# A nanobody against a Sphingomonas peptidase A2 domain

A proline set in a beta strand is the most distinctive residue of this site, its ring offering a small nonpolar surface amid strands and loops. The target was a peptidase A2 domain-containing protein from Sphingomonas, possibly just one domain of it, and the binder was a 115-residue nanobody. All structures and binding outcomes here were computed, and none was measured.

Target sequence: MSRTIEWRHDGSRLVVPVIVYPPLTGTRFEGVAGSALIDTGSTTTGVTAKIGQKLGLQSVGKRLISTVGGEKHIDRYIFRIGLDGRAADHDPPTFPYIFEDVVGFELLDSFSFDVLLGMDILRQCELLIAPGNRCRLTFGG

Starting nanobody: QVQLQESGGGLVQPGGSLRLSCAASGSISDLFYMGWYRQPPGKQREWVATIYFNGMTQYADSVKGRFAISRDNAKNTVYLQMNDLKPEDTAVYYCNAFSSSGESWGQGTQVTVSS

Predicted starting complex, target first:
């Protein structure tokens, strides 16, 4: 069942509201709302340590990354990402569409958003960027 | 839990305007979105508009350009400004919200557009 969110971006960045959920294997089910940067230049999705702490996420390992300031070990987490959007049905669901089993990395403290949506999620979507700062994301189809 | 109370419905002539209000209380600090649905007489409920925690809005095609959703964070209230009303806008309008603990619904407010 396809869902769509349409908006106008700020002229430079594509940012959408998301809700981050812990994995279903835990005892916590409540999500945390956050702003997500759409980043086709990243192969994987990430969340800030602040979001991970709020959700009680446990690291499933570390990864060495290169940054401007040198190499750093960062944690990886398993979580779920909820995206909300309009559905075409006459009785559409009122809950977000859930991307399950996202294995993502910890975003550095300097990151300006709560979530980075990478190609692991975006390759499952249709993304339109059009003149007039128009954009549309379609998922769940 | 989020509790929702709608107000502002009534009778209006075609071409007129109304503003609906939805006051939210309870655990409102973790709201993801609030929005409006409507149920026309003898029809199934349909989505109207949504406003997210970050201020982004979305509208059903049938109301784009005529309706505007907004939020007053100080009053924890969401509004639906309905302009250029048509007979087909006649419905019970329901406020809803989605939070970390799930969705909540108001009791509904009647809007009737008739000459």
């Amino acid at each position: 069942m396809s869902r769509t969110i349409e908006w106008r971006h700020d002229g430079s960045r594509l940012v959408v509201p998301v809700i981050v959920y812990p994995p279903l294997t835990g005892t916590r089910f409540e999500g945390v709302a956050g702003s997500a940067l759409i980043d086709t230049g990243s192969t994987t999705t990430g969340v800030t340590a602040k979001i991970g702490q709020k959700l009680g996420l446990q690291s499933v390992g570390k990864r060495l990354i290169s940054t401007v300031g040198g190499e750093k070990h960062i944690d990886r987490y398993i979580f779920r990402i909820g995206l909300d959007g309009r559905a075409a049905d006459h009785d559409p669901p009122t809950f977000p569409y859930i991307f399950e089993d996202v294995v993502g990395f910890e975003l550095l403290d300097s990151f300006s958003f709560d979530v980075l949506l990478g190609m692991d999620i975006l390759r499952q979507c249709e993304l339109l960027i059009a003149p007039g700062n128009r954009c549309r994301l379609t998922f769940g189809g | 839990q989020v509790q929702l109370q709608e107000s502002g419905g009534g009778l209006v002539q075609p071409g007129g305007s109304l503003r609906l209000s939805c006051a939210a209380s309870g655990s409102i600090s973790d709201l993801f979105y609030m929005g409006w649905y409507r149920q026309p007489p003898g029809k199934q409920r349909e989505w109207v508009a949504t406003i997210y925690f970050n201020g982004m809005t979305q509208y059903a095609d049938s109301v784009k350009g005529r309706f505007a959703i907004s939020r007053d964070n100080a009053k924890n209230t969401v509004y639906l400004q309905m302009n250029d009303l048509k007979p087909e806008d006649t419905a019970v309008y329901y406020c809803n919200a989605f939070s970390s603990s799930g969705e909540s619904w108001g009791q509904g407010t009647q809007v009737t557009v008739s000459s």

Numbering runs sequentially along each chain and follows no antibody scheme. The proline, target Pro17, lay against the nanobody's CDR1 and CDR2 loops, while CDR3 reached target Ile19 and the loop from Thr94 to Pro96. Each step altered the parent sequence, meaning the best design up to then, and was compared with it.

## 1. Positions 54 and 103

The first step put phenylalanine in place of Asn54, which grazed target Pro17 and Ser35 from CDR2, and glycine in place of Glu103, which hydrogen-bonded to target Thr94 from CDR3. The variant came out far behind in the prediction and had no reliable pose. Added bulk or a lost hydrogen bond could have been responsible, and neither substitution was kept.

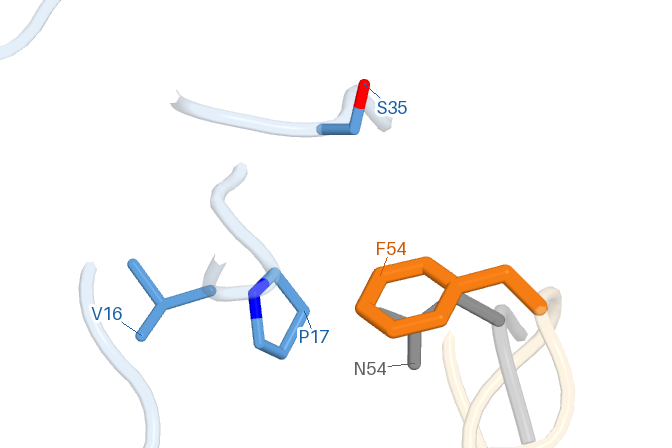
Phenylalanine in place of Asn54 near target Val16, Pro17 and Ser35, with the old side chain gray, the new one orange and target residues blue. Each close-up shows one of several predicted models, with close polar atoms joined by dashes; the text counts only contacts that most of the models share.

## 2. Position 30

Serine went in place of Asp30, a CDR1 residue with no consistent target contact. The predicted effect was strongly negative, and the binder could no longer be placed with confidence. The contacts did not explain this loss, and Asp30 stayed.

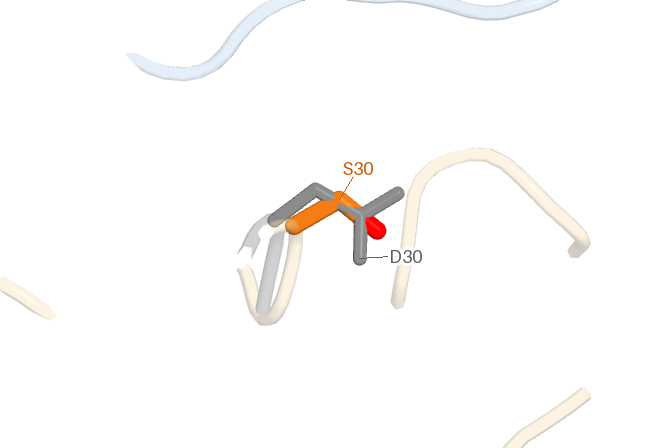
Serine in place of Asp30, overlaid on the earlier pose, with no target residue near enough to draw.

## 3. Positions 32 and 103

Asparagine was tried in place of Phe32, whose CDR1 ring rested on target Pro17, Val18, Ile19, Asp84 and Pro96. Histidine in place of Glu103 altered the partner of target Thr94. The pair ranked far worse, gave no dependable pose and was dropped. A small amide would probably cover that largely nonpolar patch poorly, though histidine may also have contributed.

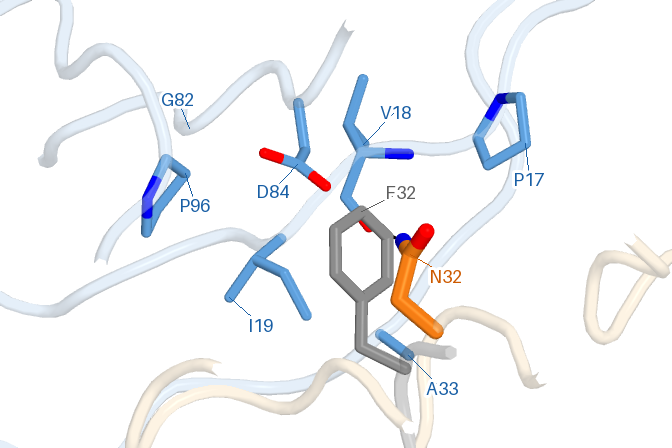
Asparagine in place of Phe32, with target Pro17, Val18, Ile19, Asp84 and Pro96.

## 4. Positions 101 and 103

In CDR3, leucine went in place of Ser101, which had no lasting target contact, and threonine in place of Glu103, which bonded to target Thr94. The variant was predicted to bind much more weakly, with its placement unresolved, and was discarded. Threonine may have been too short to preserve the bond, but Glu103 was never changed alone, so its importance remained uncertain.

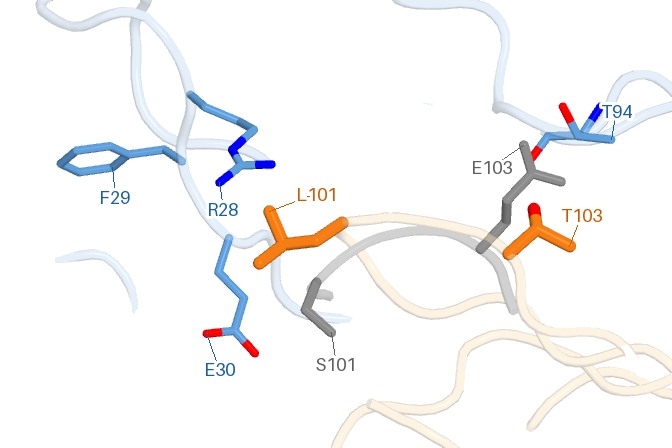
Threonine in place of Glu103 and leucine in place of Ser101, with target Arg28, Phe29, Glu30 and Thr94.

## 5. Positions 32 and 52

This step combined isoleucine in place of Phe32, on the patch around target Val18, with arginine in place of Tyr52. That CDR2 tyrosine lay against target Ile5, Pro17 and Asp84 and hydrogen-bonded to the aspartate. The substitutions were predicted to impair binding severely and were not retained. No trustworthy pose emerged, suggesting that a possible charge pair with Asp84 could not make up for the missing rings.

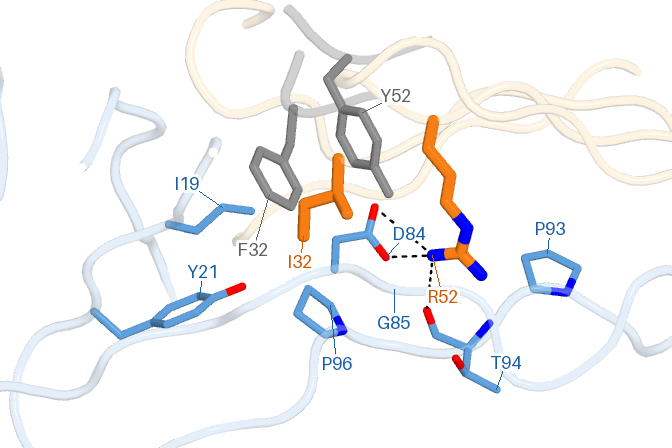
Isoleucine in place of Phe32 and arginine in place of Tyr52, with target Ile19, Tyr21, Asp84, Thr94 and Pro96.

## 6. Positions 98 and 99

Tyrosine was introduced in place of Phe98, which nestled against target Ile19, Phe95 and Pro96, and arginine in place of Ser99, which made no regular contact. This CDR3 pair came out ahead in the prediction and became the parent sequence.

Tyr98 kept the ring contacts and added a hydrogen bond to target Tyr21, while Arg99 formed a salt bridge with target Glu30. The binder's Ser100 also engaged, bonding through its backbone to Tyr21 and to the backbone of target Gly31. The gain plausibly came from polar contacts added around intact packing, but neither substitution could be credited alone.

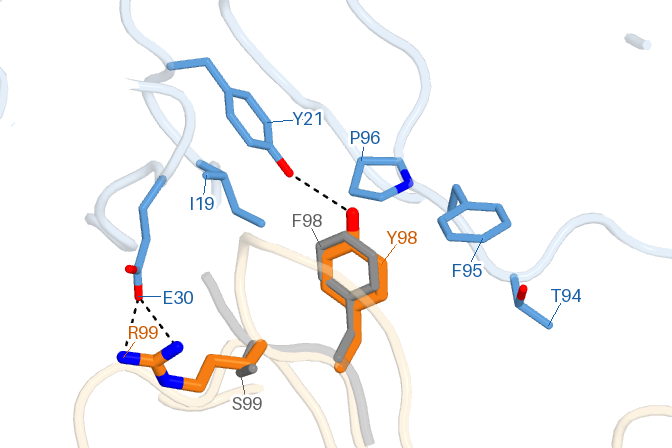
Tyrosine in place of Phe98 and arginine in place of Ser99, with target Ile19, Tyr21, Glu30, Phe95 and Pro96.

## 7. Positions 50 and 54

In CDR2, isoleucine went in place of Thr50, which lacked a stable target contact, and glutamine in place of Asn54, which brushed target Pro17 and Ser35. The variant ranked much worse and yielded no credible pose, so the parent sequence stood. Both replacements tried at position 54 were larger than asparagine, hinting at limited room, but each came with another substitution.

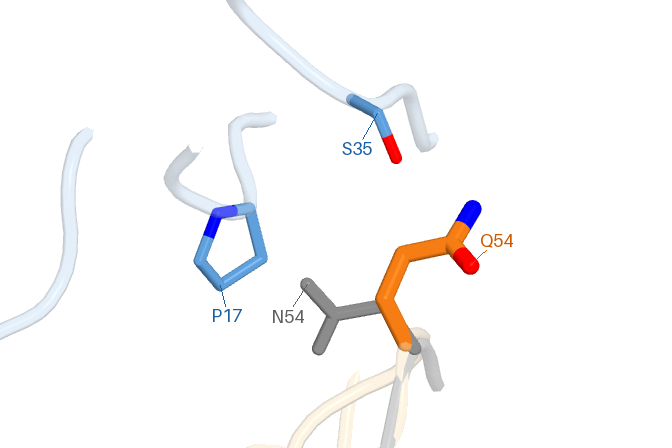
Glutamine in place of Asn54, overlaid on the earlier pose beside target Pro17 and Ser35.

## 8. Position 100

Threonine was tested in place of Ser100, which touched target Ile19 and Gly31 and hydrogen-bonded to Tyr21 and the Gly31 backbone. The variant was predicted to bind more tightly and was carried forward as the parent sequence.

Thr100 kept all those contacts, and the binder's framework Trp105 regained its starting contact with target Thr94. Threonine retains the hydroxyl and adds a methyl group, which may have improved the fit or steadied CDR3. The bond from Tyr98 to target Tyr21 and the salt bridge from Arg99 to target Glu30 both disappeared, so neither seemed essential.

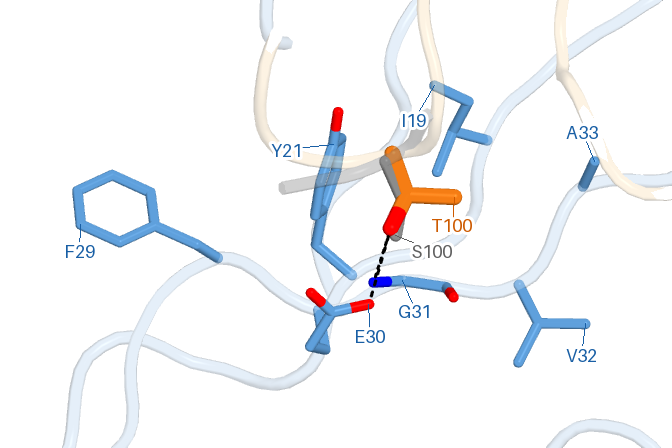
Threonine in place of Ser100, with target Ile19, Tyr21, Glu30 and Gly31.

## 9. Positions 33 and 102

Arginine went in place of Tyr33, a CDR1 residue that leaned on target Asp84 and hydrogen-bonded to the Thr94 backbone. Threonine also went in place of Gly102, which had no persistent contact from CDR3. The predicted effect was heavily negative, and both were rejected.

The binder shifted, with Arg33 bonding to the backbone of target Gly85 and Thr102 still unengaged. Binder Phe32 and Phe53 found new neighbors, but Phe32 left target Ile19, and Tyr52 lost target Ile5 and its bond to Asp84. The new contacts apparently did not compensate.

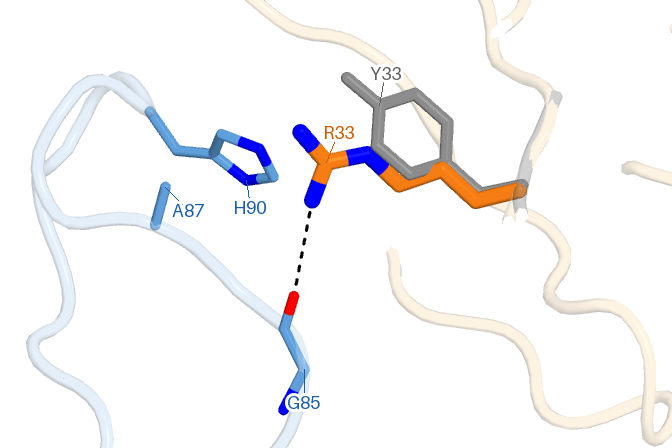
Arginine in place of Tyr33, with the old binder overlaid on the new pose near target Gly85, Ala87 and His90.

## 10. Position 33

Arginine in place of Tyr33 was then tried alone, again altering the residue between target Asp84 and Thr94. It fell far behind in the prediction, and Tyr33 remained. The arginine again reached the target's Gly85 backbone in a displaced pose, and binder Tyr52 and Gln58 came away from target Ile5. This substitution was thus sufficient for a large loss, probably because a flexible chain could not brace the site as the ring did.

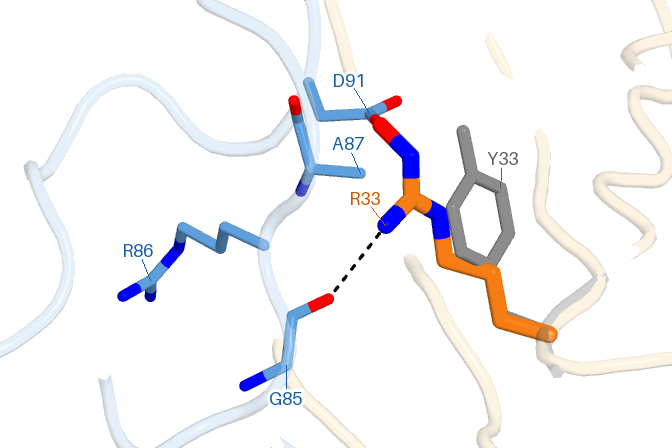
Arginine in place of Tyr33, with the old binder overlaid on the new pose near target Gly85, Arg86, Ala87 and Asp91.

## 11. Position 32

Isoleucine in place of Phe32 was the sole substitution, at a ring now covering target Pro17, Val18, Ile19 and Asp84. It was predicted to impair binding greatly and was set aside. Ile32 reached only Ile19, the pose moved, and binder Tyr98 lost its own contact with that residue. Taken with the asparagine variant, this suggested a need for a broad, flat side chain as well as a nonpolar one.

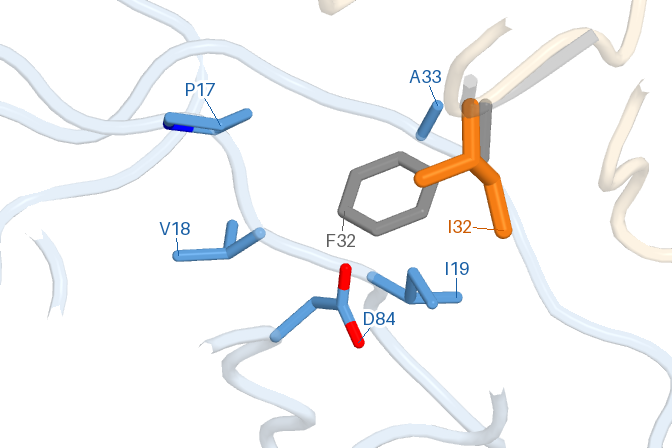
Isoleucine in place of Phe32, with target Pro17, Val18, Ile19, Ala33 and Asp84.

## 12. Position 52

Isoleucine went in place of Tyr52, which spanned target Ile5 and Pro17 and bonded to Asp84. The variant ranked far worse, had no convincing pose and went no further. Isoleucine lacks both ring and hydroxyl, and the arginine tried earlier also lacked the ring, so tyrosine's combination of shape and bonding probably mattered.

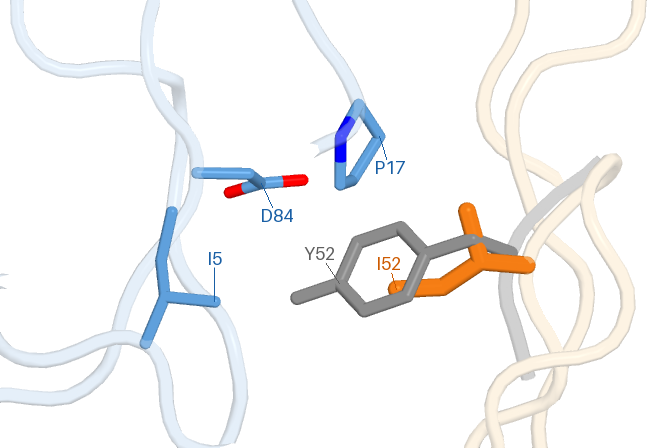
Isoleucine in place of Tyr52, with target Ile5, Pro17 and Asp84.

## 13. Position 56

Phenylalanine was put in place of Met56, a CDR2 residue lying on target Ile5, Trp7 and Pro17. Binding was predicted to be much weaker, so methionine was kept. Phe56 touched the same residues and framework Tyr37 reached target Pro92, but binder Tyr52 lost target Ile5, and Gln58 no longer rested against target Glu6. The rigid ring may have displaced its neighbors where methionine could flex, though these modest changes explained the large loss only partly.

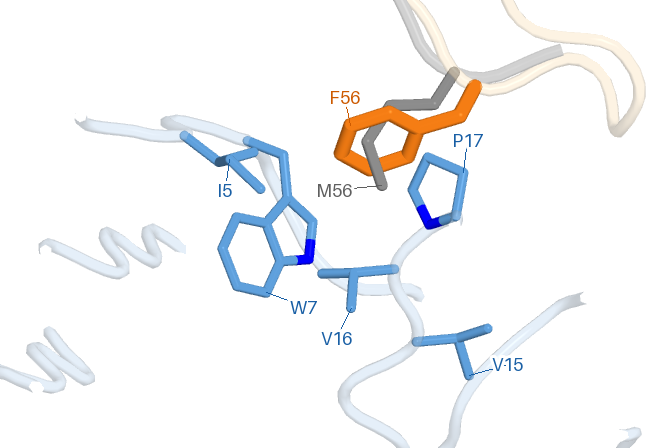
Phenylalanine in place of Met56, with target Ile5, Trp7, Val15 and Pro17.

## 14. Position 98

Glutamine was tried in place of Tyr98, whose ring sat against target Ile19, Phe95 and Pro96. The predicted effect was sharply negative, and the parent sequence was unchanged. Gln98 held no contact and the binder moved, breaking the bonds from its Tyr33 and Glu103 to target Thr94 and from Thr100 to target Tyr21. An aromatic ring here, whether phenylalanine or tyrosine, probably anchored CDR3.

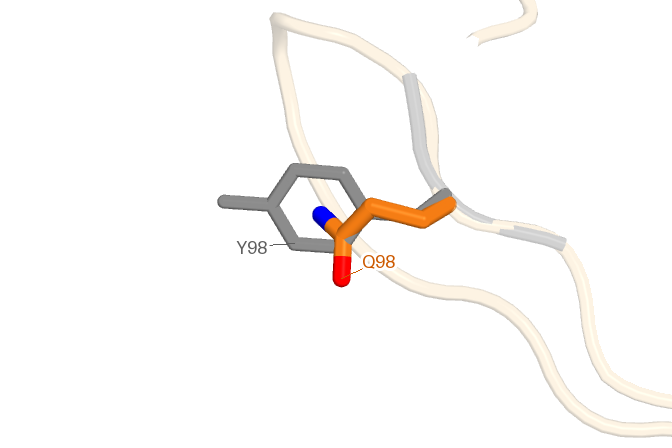
Glutamine in place of Tyr98, with the old binder overlaid on the new pose and no target residue within drawing range.

## 15. Positions 30 and 58

Serine in place of Asp30, still without a steady contact, was paired with leucine in place of Gln58. That CDR2 glutamine touched target Ile5 and Glu6 and hydrogen-bonded to the Glu6 backbone. The pair came out far behind in the prediction and was not adopted.

Ser30 stayed unengaged and Leu58 kept only Ile5. Binder Tyr52 lost target Ile5, although Arg99 regained its salt bridge with target Glu30. Leucine cannot make glutamine's side-chain hydrogen bonds, but Ser30 alone had already ranked far worse in the starting design, so the cause remained ambiguous.

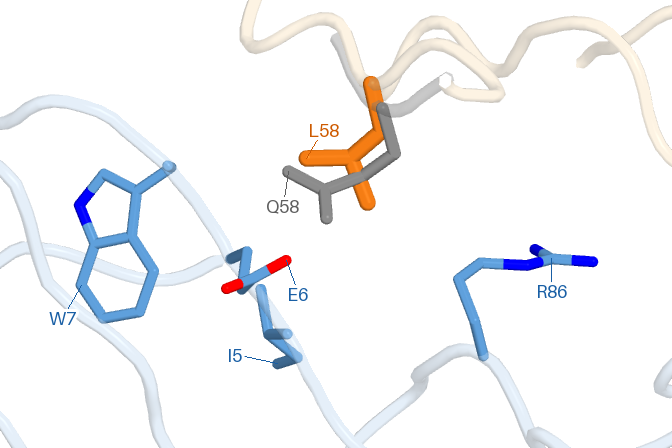
Leucine in place of Gln58, with target Ile5, Glu6, Trp7 and Arg86.

## The final design and what the target wants

The best design came from step 8, with tyrosine in place of Phe98, arginine in place of Ser99 and threonine in place of Ser100. It ranked far better than the start, and its interface was predicted with confidence.

Final nanobody: QVQLQESGGGLVQPGGSLRLSCAASGSISDLFYMGWYRQPPGKQREWVATIYFNGMTQYADSVKGRFAISRDNAKNTVYLQMNDLKPEDTAVYYCNAYRTSGESWGQGTQVTVSS

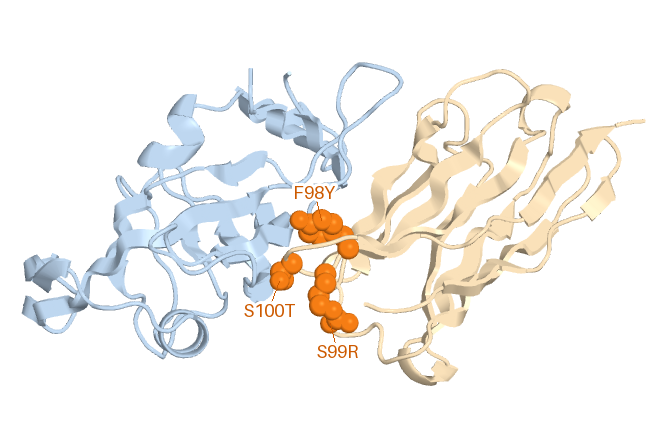
The final complex, with the target pale blue, the binder pale orange and side chains that differ from the start shown as orange spheres.

The predictions favored an aromatic core on the binder. Phe32 covered the target strand from Pro17 to Ile19, Tyr33 linked target Asp84 to the Thr94 backbone, and Tyr52 joined packing on target Ile5 and Pro17 with a bond to Asp84. Position 98 called for a ring against target Ile19, Phe95 and Pro96. Around this core, flexible Met56 suited the surface by target Trp7, and the small, hydroxyl-bearing Thr100 suited the edge at target Tyr21 and Gly31.

The evidence was weaker for binder Asn54, Gln58 and Glu103, which were changed only in pairs, and Phe53 and the framework contacts went untested. The predictions argued against trading the core rings for aliphatic, amide or charged side chains, putting phenylalanine at position 56, or assuming that a residue without contacts, such as Asp30, was free to change. They favored keeping the rings and making conservative refinements where CDR3 met the target.